The target is a colicin immunity protein from Neisseriaceae: MTHDELMDLAERILTEEDDEVLSGLMEQFDRNVPHPEGSSLFFYPEGWNARNGGLAGYAPTAEEVVDTCLAYRPICL

The starting antibody Fv, numbered sequentially along each chain, was: VH: QVQLVQSGAEVKKPGASVKVSCKAFGYDFDIYPIHWVRQAPGQGLEWVGWISFFEDAVNYAQKFQGRVTMTRDTSISTAYMELSRLRSDDTAVYYCARDRQINYYLDIWGQGTMVTVSS VL: DIQMTQSPSSVSASVGDRVTIACRASESVSNYLNWYQQRPGKAPQLLIYAASTLYSGVPSRFSGSGSGTDFTLTINSLQPEDFATYYCQQSNSDHWTFGGGTKLEIK

Co-folded model of the target and the binder:
Amino acid sequence: MTHDELMDLAERILTEEDDEVLSGLMEQFDRNVPHPEGSSLFFYPEGWNARNGGLAGYAPTAEEVVDTCLAYRPICL
Amino acid sequence: QVQLVQSGAEVKKPGASVKVSCKAFGYDFDIYPIHWVRQAPGQGLEWVGWISFFEDAVNYAQKFQGRVTMTRDTSISTAYMELSRLRSDDTAVYYCARDRQINYYLDIWGQGTMVTVSS
Amino acid sequence: DIQMTQSPSSVSASVGDRVTIACRASESVSNYLNWYQQRPGKAPQLLIYAASTLYSGVPSRFSGSGSGTDFTLTINSLQPEDFATYYCQQSNSDHWTFGGGTKLEIK
């Protein structure tokens, strides 16, 4: 999937209110990025955990999520 | 069909505890936080707290710290709120609601659970 | 916690009227301001999120405006089913808070 196609998908995810449609979009996004957190990054910051406190102000752009997901480099074995 | 279904009404004595359940249907329970909001008879809405799906993080309103516990069981798509050391001013309808997380709004609400605390 | 103040606390209006309800935050909540409708004996229902975004299925006679600390809910051409209590609610901080509510009575 191209960067432009991922951007279109990400913009759709950020605005979709239908649960079944959104679930499908997130599954499609996750299949097309190497990042293990994938579409969860629309909801929570990379590496977020309970000790980091609240989520106030987390509102990523589509580009921020896509670029984070595509920049991910898995550990080589 | 997306919905939240809560456990039935409860009548308790002062000093007791109550545990209200909230079962989710029709969506992926695991990716959305659940908030609890109460409403005393004839009064407005009061936020109690929330539980995140991620690591079961919780955040409680100050007045409930030390008396409220929020948990969940993802295997049955159910959230719980337990309130201890009940007093008469805890008499209220308790709602669970789904946080959409993106844009931070409550889009699906349970039907409410009446908890009555009387001597 | 961020205090949310609604005004008026109640209003009586006729079908077809335009009604406005104000909500003021004690500090900026950016656009993280939601509006809910609660009909008697029912759970609240979302009307508007992000200050001005109409939730799906909500009639277009409802609109929201404002940012920062001052927000307004407007109902154009009031209908009999709009008899309810309306709440604003901020989600900008870790502790969410509701306004005190505005009861709308239809004559």
């Amino acid at each position: 999937m191209t960067h432009d196609e991922l951007m279109d998908l990400a913009e759709r995810i950020l605005t979709e209110e239908d649960d079944e449609v959104l679930s499908g979009l997130m599954e499609q996004f996750d299949r097309n990025v190497p990042h293990p957190e994938g579409s969860s990054l629309f909801f929570y910051p990379e590496g977020w955990n309970a000790r980091n406190g609240g989520l106030a102000g987390y509102a990523p752009t589509a580009e921020e999520v896509v670029d984070t997901c595509l920049a991910y480099r898995p550990i080589c074995l | 069909q997306v919905q939240l279904v809560q456990s039935g009404a409860e009548v308790k004595k002062p000093g007791a505890s109550v545990k209200v359940s909230c079962k989710a249907f029709g969506y992926d329970f695991d990716i959305y936080p659940i908030h609890w909001v109460r409403q005393a008879p004839g009064q407005g809405l009061e936020w109690v707290g929330w539980i995140s799906f991620f690591e079961d993080a919780v955040n409680y309103a100050q007045k409930f710290q030390g008396r409220v516990t929020m948990t969940r069981d993802t295997s049955i798509s159910t959230a719980y709120m337990e309130l201890s050391r009940l007093r008469s001013d805890d008499t209220a309808v308790y709602y669970c609601a789904r946080d959409r997380q993106i844009n931070y709004y409550l889009d699906i609400w349970g039907q409410g659970t009446m908890v009555t605390v009387s001597s | 916690d961020i205090q949310m103040t609604q005004s008026p606390s109640s209003v009586s209006a006729s079908v077809g009227d335009r009604v406005t309800i104000a909500c003021r935050a004690s500090e900026s909540v950016s656009n993280y301001l939601n509006w809910y409708q609660q009909r008697p004996g029912k759970a609240p229902q979302l009307l508007i999120y992000a200050a001005s975004t109409l939730y799906s299925g909500v009639p277009s006679r409802f609109s929201g405006s404002g940012s920062g600390t001052d927000f307004t809910l407007t109902i154009n051409s009031l209908q009999p089913e709009d008899f309810a209590t309306y709440y604003c609610q901020q989600s900008n901080s870790d502790h969410w808070t509701f306004g005190g509510g505005t009861k709308l009575e239809i004559k």

All structures and outcomes here were computed, with a prediction standing in for any laboratory measurement.

The first mutant, VH Y32W+R98S, was predicted to bind worse than the starting design. Originally, VH Y32 rested against target F43 and VH R98 formed a salt bridge with target D19. Serine cannot supply that charge and tryptophan needs more room than tyrosine, but the mutant could not be placed reliably, so either substitution may have been responsible.

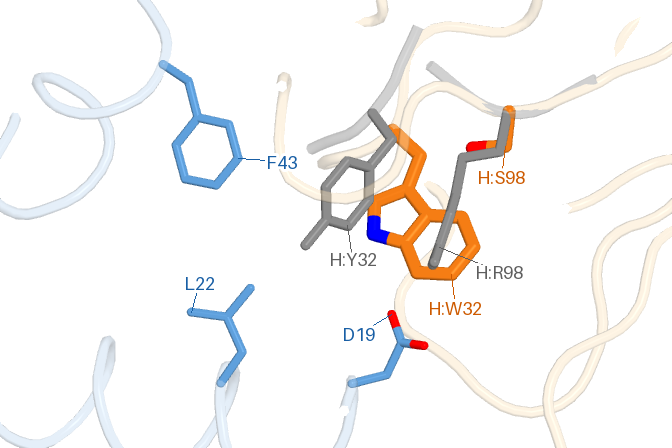
VH Y32W+R98S is laid onto the starting pose near target D19, L22 and F43, with old side chains in gray, new ones in orange and target residues in blue. Each close-up shows one of several predicted models, with close polar atoms joined by dashes; only those that persist from model to model count as bonds in the text.

VH S52W+R100K also came out behind the start in the prediction. In CDR-H3, R100 had paired with target D19 and hydrogen-bonded to the backbone of target E16 and E17, while VH S52 only grazed target W48. No dependable pose emerged. Lysine may not reproduce arginine's spread of hydrogen bonds, or the tryptophan may have crowded the site.

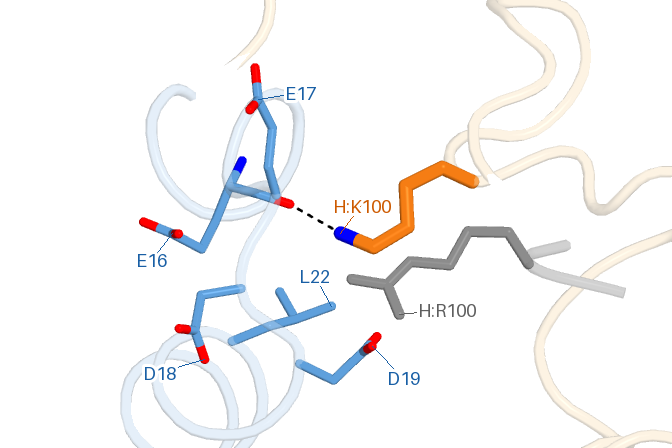
VH R100K is shown with target E16, E17, D18, D19 and L22.

VH I31L+A57G was predicted to bind better and became the current lead. In CDR-H1, I31 had touched target M26. Leucine kept that contact, reached target F43 and made a hydrogen bond from its backbone to target Y44. The glycine in CDR-H2 largely gave up alanine's contact with target A50. Leucine's different branching plausibly suited the hydrophobic patch, although the two substitutions were not tested separately.

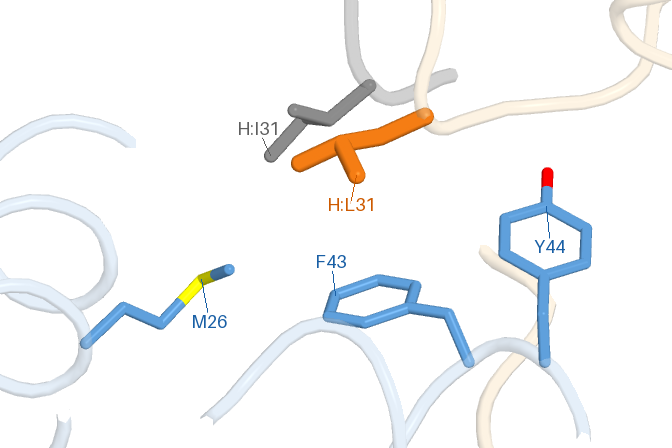
VH I31L is shown beside target M26, F43 and Y44.

On that background, VH R98M came out far behind in the prediction. Methionine retains much of arginine's length but cannot form its salt bridge with target D19, and the mutant had no trustworthy placement. Because this substitution stood alone, it suggested that the charged end of the side chain was what mattered.

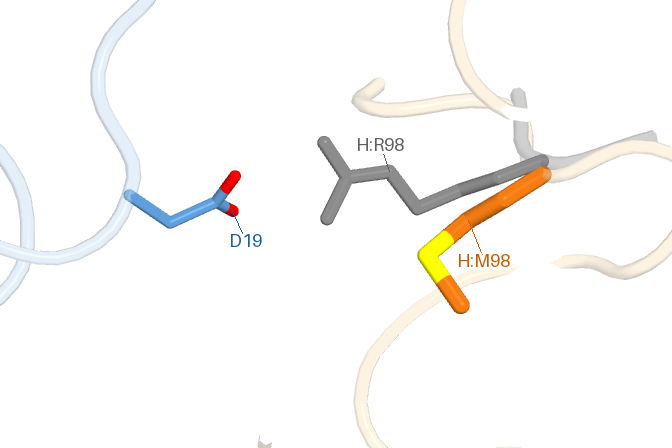
VH R98M is overlaid on the earlier design's pose next to target D19.

Predicted binding was also far worse for VH L31W+I102V. In the current lead, VH L31 lay against target M26 and F43, and VH I102 against target L14, F42 and F43. The mutant's pose was too uncertain to read. Added bulk at one position and a shorter side chain at the other could each have spoiled the fit around target F43.

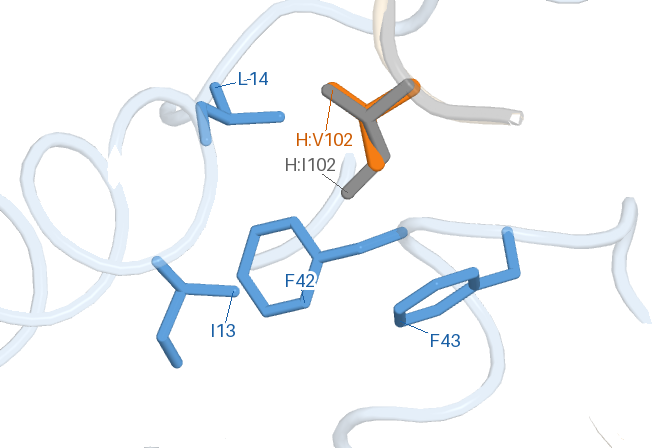
VH I102V appears among target I13, L14, F42 and F43.

VH Y32F+F53K came out ahead in the prediction and was carried forward as the current lead. VH F32 still met target F43, so that contact did not need the tyrosine hydroxyl. VH F53 had touched target Y44 and W48, whereas lysine kept only Y44. Elsewhere, VH Y27 gained a contact with target D19. These modest shifts did not clearly explain the gain or assign it to either substitution.

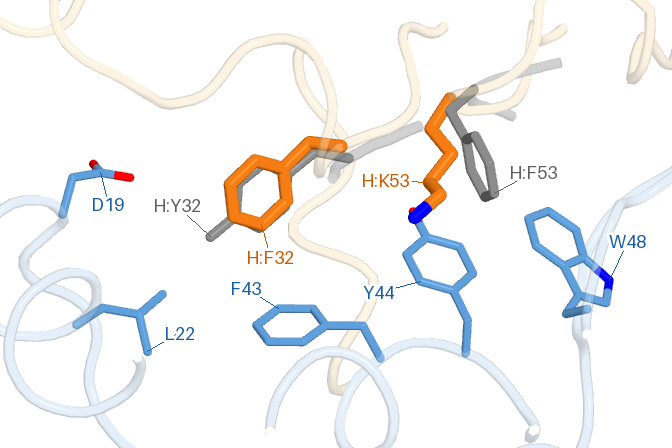
VH Y32F+F53K is shown with target D19, L22, F43, Y44 and W48.

VH S52V, in CDR-H2, was predicted to bind far better and joined the current lead. Where serine had only brushed target W48 and A50, valine packed against W48. New contacts also formed between VH W50 and target L55 and between VH F54 and target Y44, and VL D94 gained a hydrogen bond to the backbone of target A56. Meanwhile, VH K53 lost target Y44 and VH F54 lost target N49. A compact nonpolar group probably suited the tryptophan ring better than a hydroxyl did, helping the neighbouring loops to settle.

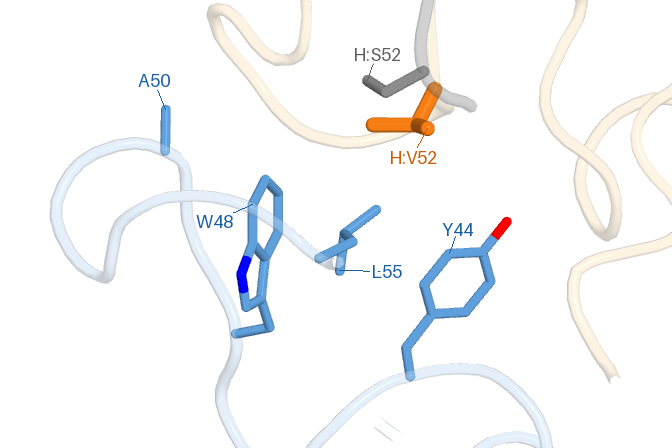
VH S52V is drawn with target Y44, W48, A50 and L55.

With VH F54Y+I102P, the design fell far behind in the prediction. Tyrosine kept target W48 but lost Y44, and proline held only F43 of the target's L14, F42 and F43 patch. Despite some new packing elsewhere, hydrogen bonds from VH Q101 to the target F43 backbone and from VL S56 to target E17 disappeared. Proline's short, constrained ring may have reshaped CDR-H3, though the tyrosine could have contributed too.

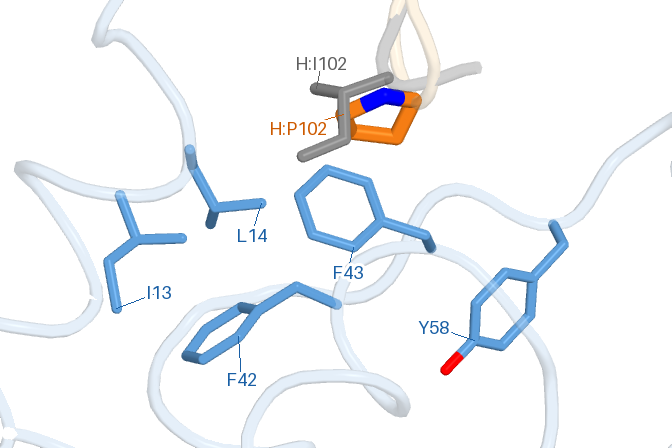
VH I102P is shown with target I13, L14, F42, F43 and Y58.

The mutant VH V58T was predicted to bind worse. Neither side chain made a lasting contact with the target from this CDR-H2 position. VH V52 picked up target Y44 and VH Y104 packed against target Y58, so the contacts offered no explanation for the decline.

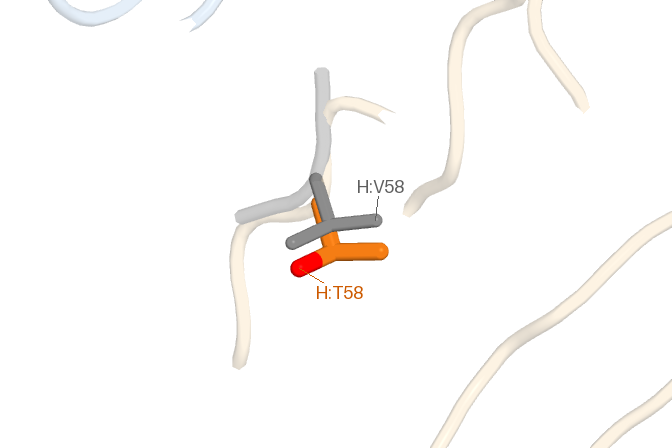
VH V58T is shown with no target residue near enough to draw.

In CDR-L3, VL D94Y came out behind the current lead in the prediction. Aspartate had sat against target G54 and A56 and hydrogen-bonded to the backbone of target L55 and A56. Tyrosine exchanged all of this for a contact with target G53. A short carboxylate can accept hydrogen bonds from a loop's exposed amides, an arrangement that the large ring probably could not match.

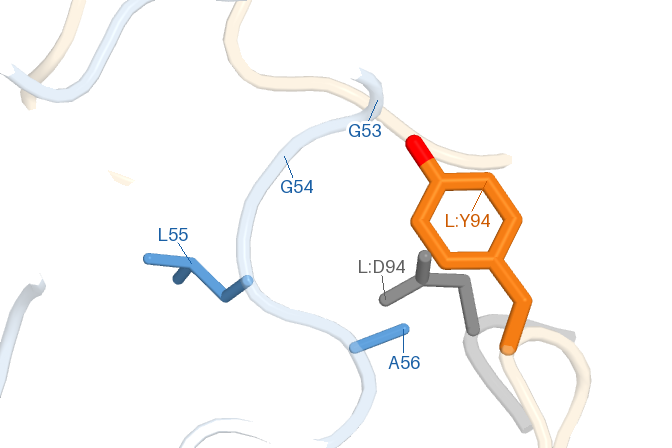
VL D94Y appears beside target G53, G54, L55 and A56.

VH P33K was predicted to bind far worse. This CDR-H1 proline had scarcely touched target Y44, while lysine extended to target L55. Among other gains, VH Q101 hydrogen-bonded to target Y44, but it stopped packing against target F43, and VH I102 lost target F42. Proline may have supported the loop's shape, or the charge may have been poorly accommodated among hydrophobic neighbours.

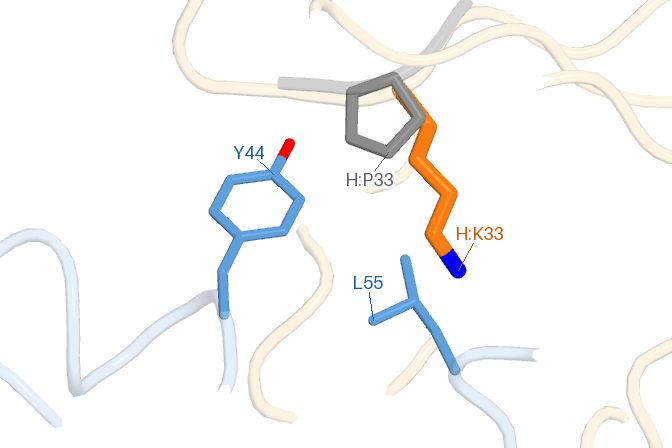
VH P33K is shown with target Y44 and L55.

The prediction placed VL D94S behind the current lead. Serine only skimmed target A56 and made neither of aspartate's hydrogen bonds to the target L55 and A56 backbone. Since both a larger and a smaller side chain had now lost those bonds, aspartate's particular reach and carboxylate seemed to be the useful features.

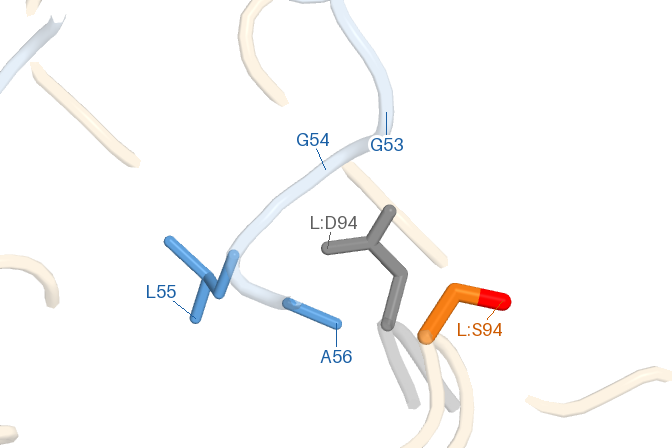
VL D94S is drawn next to target G53, G54, L55 and A56.

VH G26Y+I102Q was predicted to bind worse. VH position 26 remained at the fringe of target D19. Glutamine contacted target L14, F43 and A59 and hydrogen-bonded to the backbone of target F42 and P60, but no longer packed against F42. Target E17 also lost its packing with VH R100 and VL Y55 and a hydrogen bond from VL S56. The new polar bonds may not have repaid these losses or the cost of burying an amide, although the tyrosine's share was unknown.

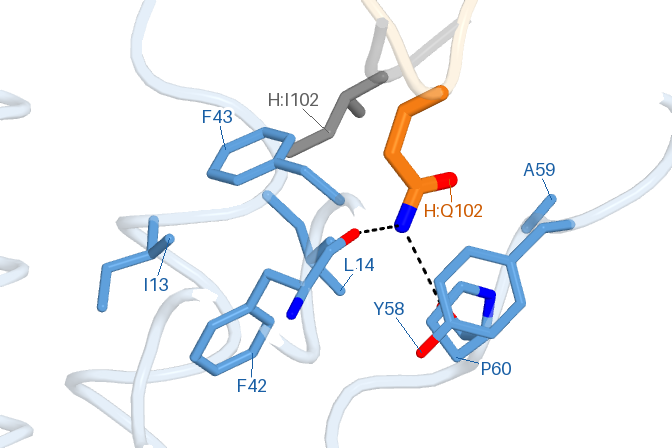
VH I102Q is shown amid target L14, F42, F43, A59 and P60.

VH L31Q came out behind in the prediction. Like leucine, glutamine touched target M26 and F43 and kept the hydrogen bond from its backbone to target Y44, so the contacts alone did not explain the difference. A polar amide was presumably a poorer partner for methionine and phenylalanine than a hydrocarbon side chain.

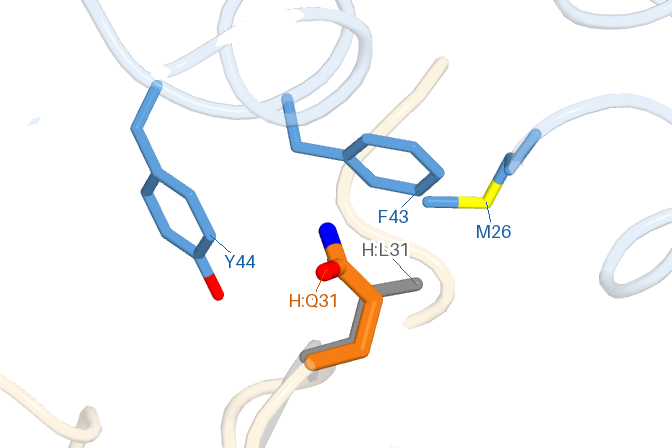
VH L31Q appears with target M26, F43 and Y44.

For VH I102Y + VL D94I, predicted binding was far worse, and the complex could not be modelled with confidence. Tyrosine may have been too large for isoleucine's place against target L14, F42 and F43. On VL, an isoleucine side chain could not replace aspartate's hydrogen bonds to the target backbone. The two effects could not be separated.

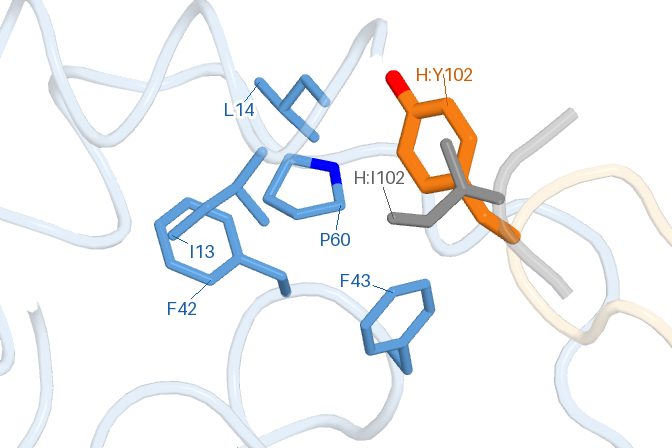
VH I102Y is shown with target I13, L14, F42, F43 and P60.

VH L31Y landed far behind the current lead in the prediction. Tyrosine preserved leucine's contacts with target M26, F43 and Y44 and added target S40, so no lost contact accounted for the drop. Together with the glutamine mutant and the paired tryptophan mutant, this suggested a site suited to a medium-sized aliphatic residue. Touching more of the target did not ensure a better fit.

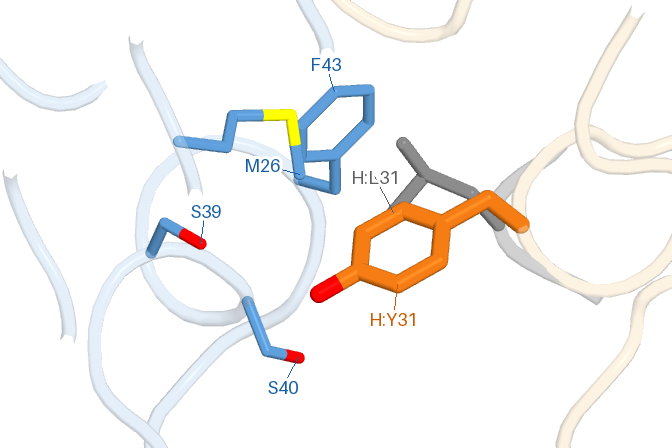
VH L31Y is drawn beside target M26, S39, S40 and F43.

VH V52N + VL Y49L was predicted to bind worse. Asparagine still met target W48, but with a more polar group than valine. In the VL framework, leucine lost tyrosine's hydrogen bond to target E17. VL Y55 also let go of target E17, VH W50 of target L55, and VH I102 of target F42. Either substitution could have loosened the interface.

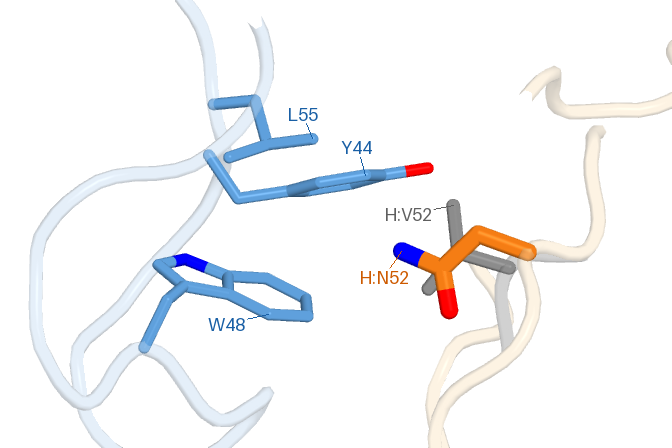
VH V52N is shown with target Y44, W48 and L55.

The best design overall carried VH I31L+Y32F+S52V+F53K+A57G with VL unchanged, had a confidently modelled interface, and was predicted to bind far better than the start: VH: QVQLVQSGAEVKKPGASVKVSCKAFGYDFDLFPIHWVRQAPGQGLEWVGWIVKFEDGVNYAQKFQGRVTMTRDTSISTAYMELSRLRSDDTAVYYCARDRQINYYLDIWGQGTMVTVSS VL: DIQMTQSPSSVSASVGDRVTIACRASESVSNYLNWYQQRPGKAPQLLIYAASTLYSGVPSRFSGSGSGTDFTLTINSLQPEDFATYYCQQSNSDHWTFGGGTKLEIK

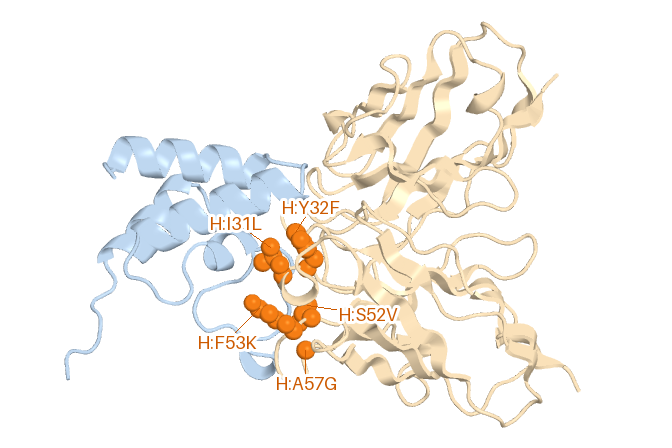
The whole final complex shows the target in pale blue and the binder in pale orange, with side chains that differ from the start as orange spheres.

Against this target, the predictions favored closely fitted nonpolar side chains over its hydrophobic surface. The clearest case was valine at VH 52 against target W48. Leucine at VH 31 suited target M26 and F43, and isoleucine at VH 102 covered target L14, F42 and F43, although that position was only changed in paired substitutions. VH F32, W50 and F54 added aromatic contacts. The individual contributions of VH Y32F, F53K and A57G remained unresolved.

Around that surface, the predictions favored specific polar partners. Arginines at VH 98 and 100 paired with target D19, while VL Y49 and S56 hydrogen-bonded to target E17. Aspartate at VL 94 engaged the backbone of target L55 and A56, and VH Q101 and Y104 made further bonds to the target backbone.

The changes to avoid, according to the predictions, were removing the charge at VH 98, replacing VL D94, putting a polar or aromatic residue at VH 31, and introducing lysine at VH 33 or threonine at VH 58. Less directly, the paired mutants argued for keeping VH R100, VH I102 and VL Y49, and against a bulky or polar side chain at VH 52.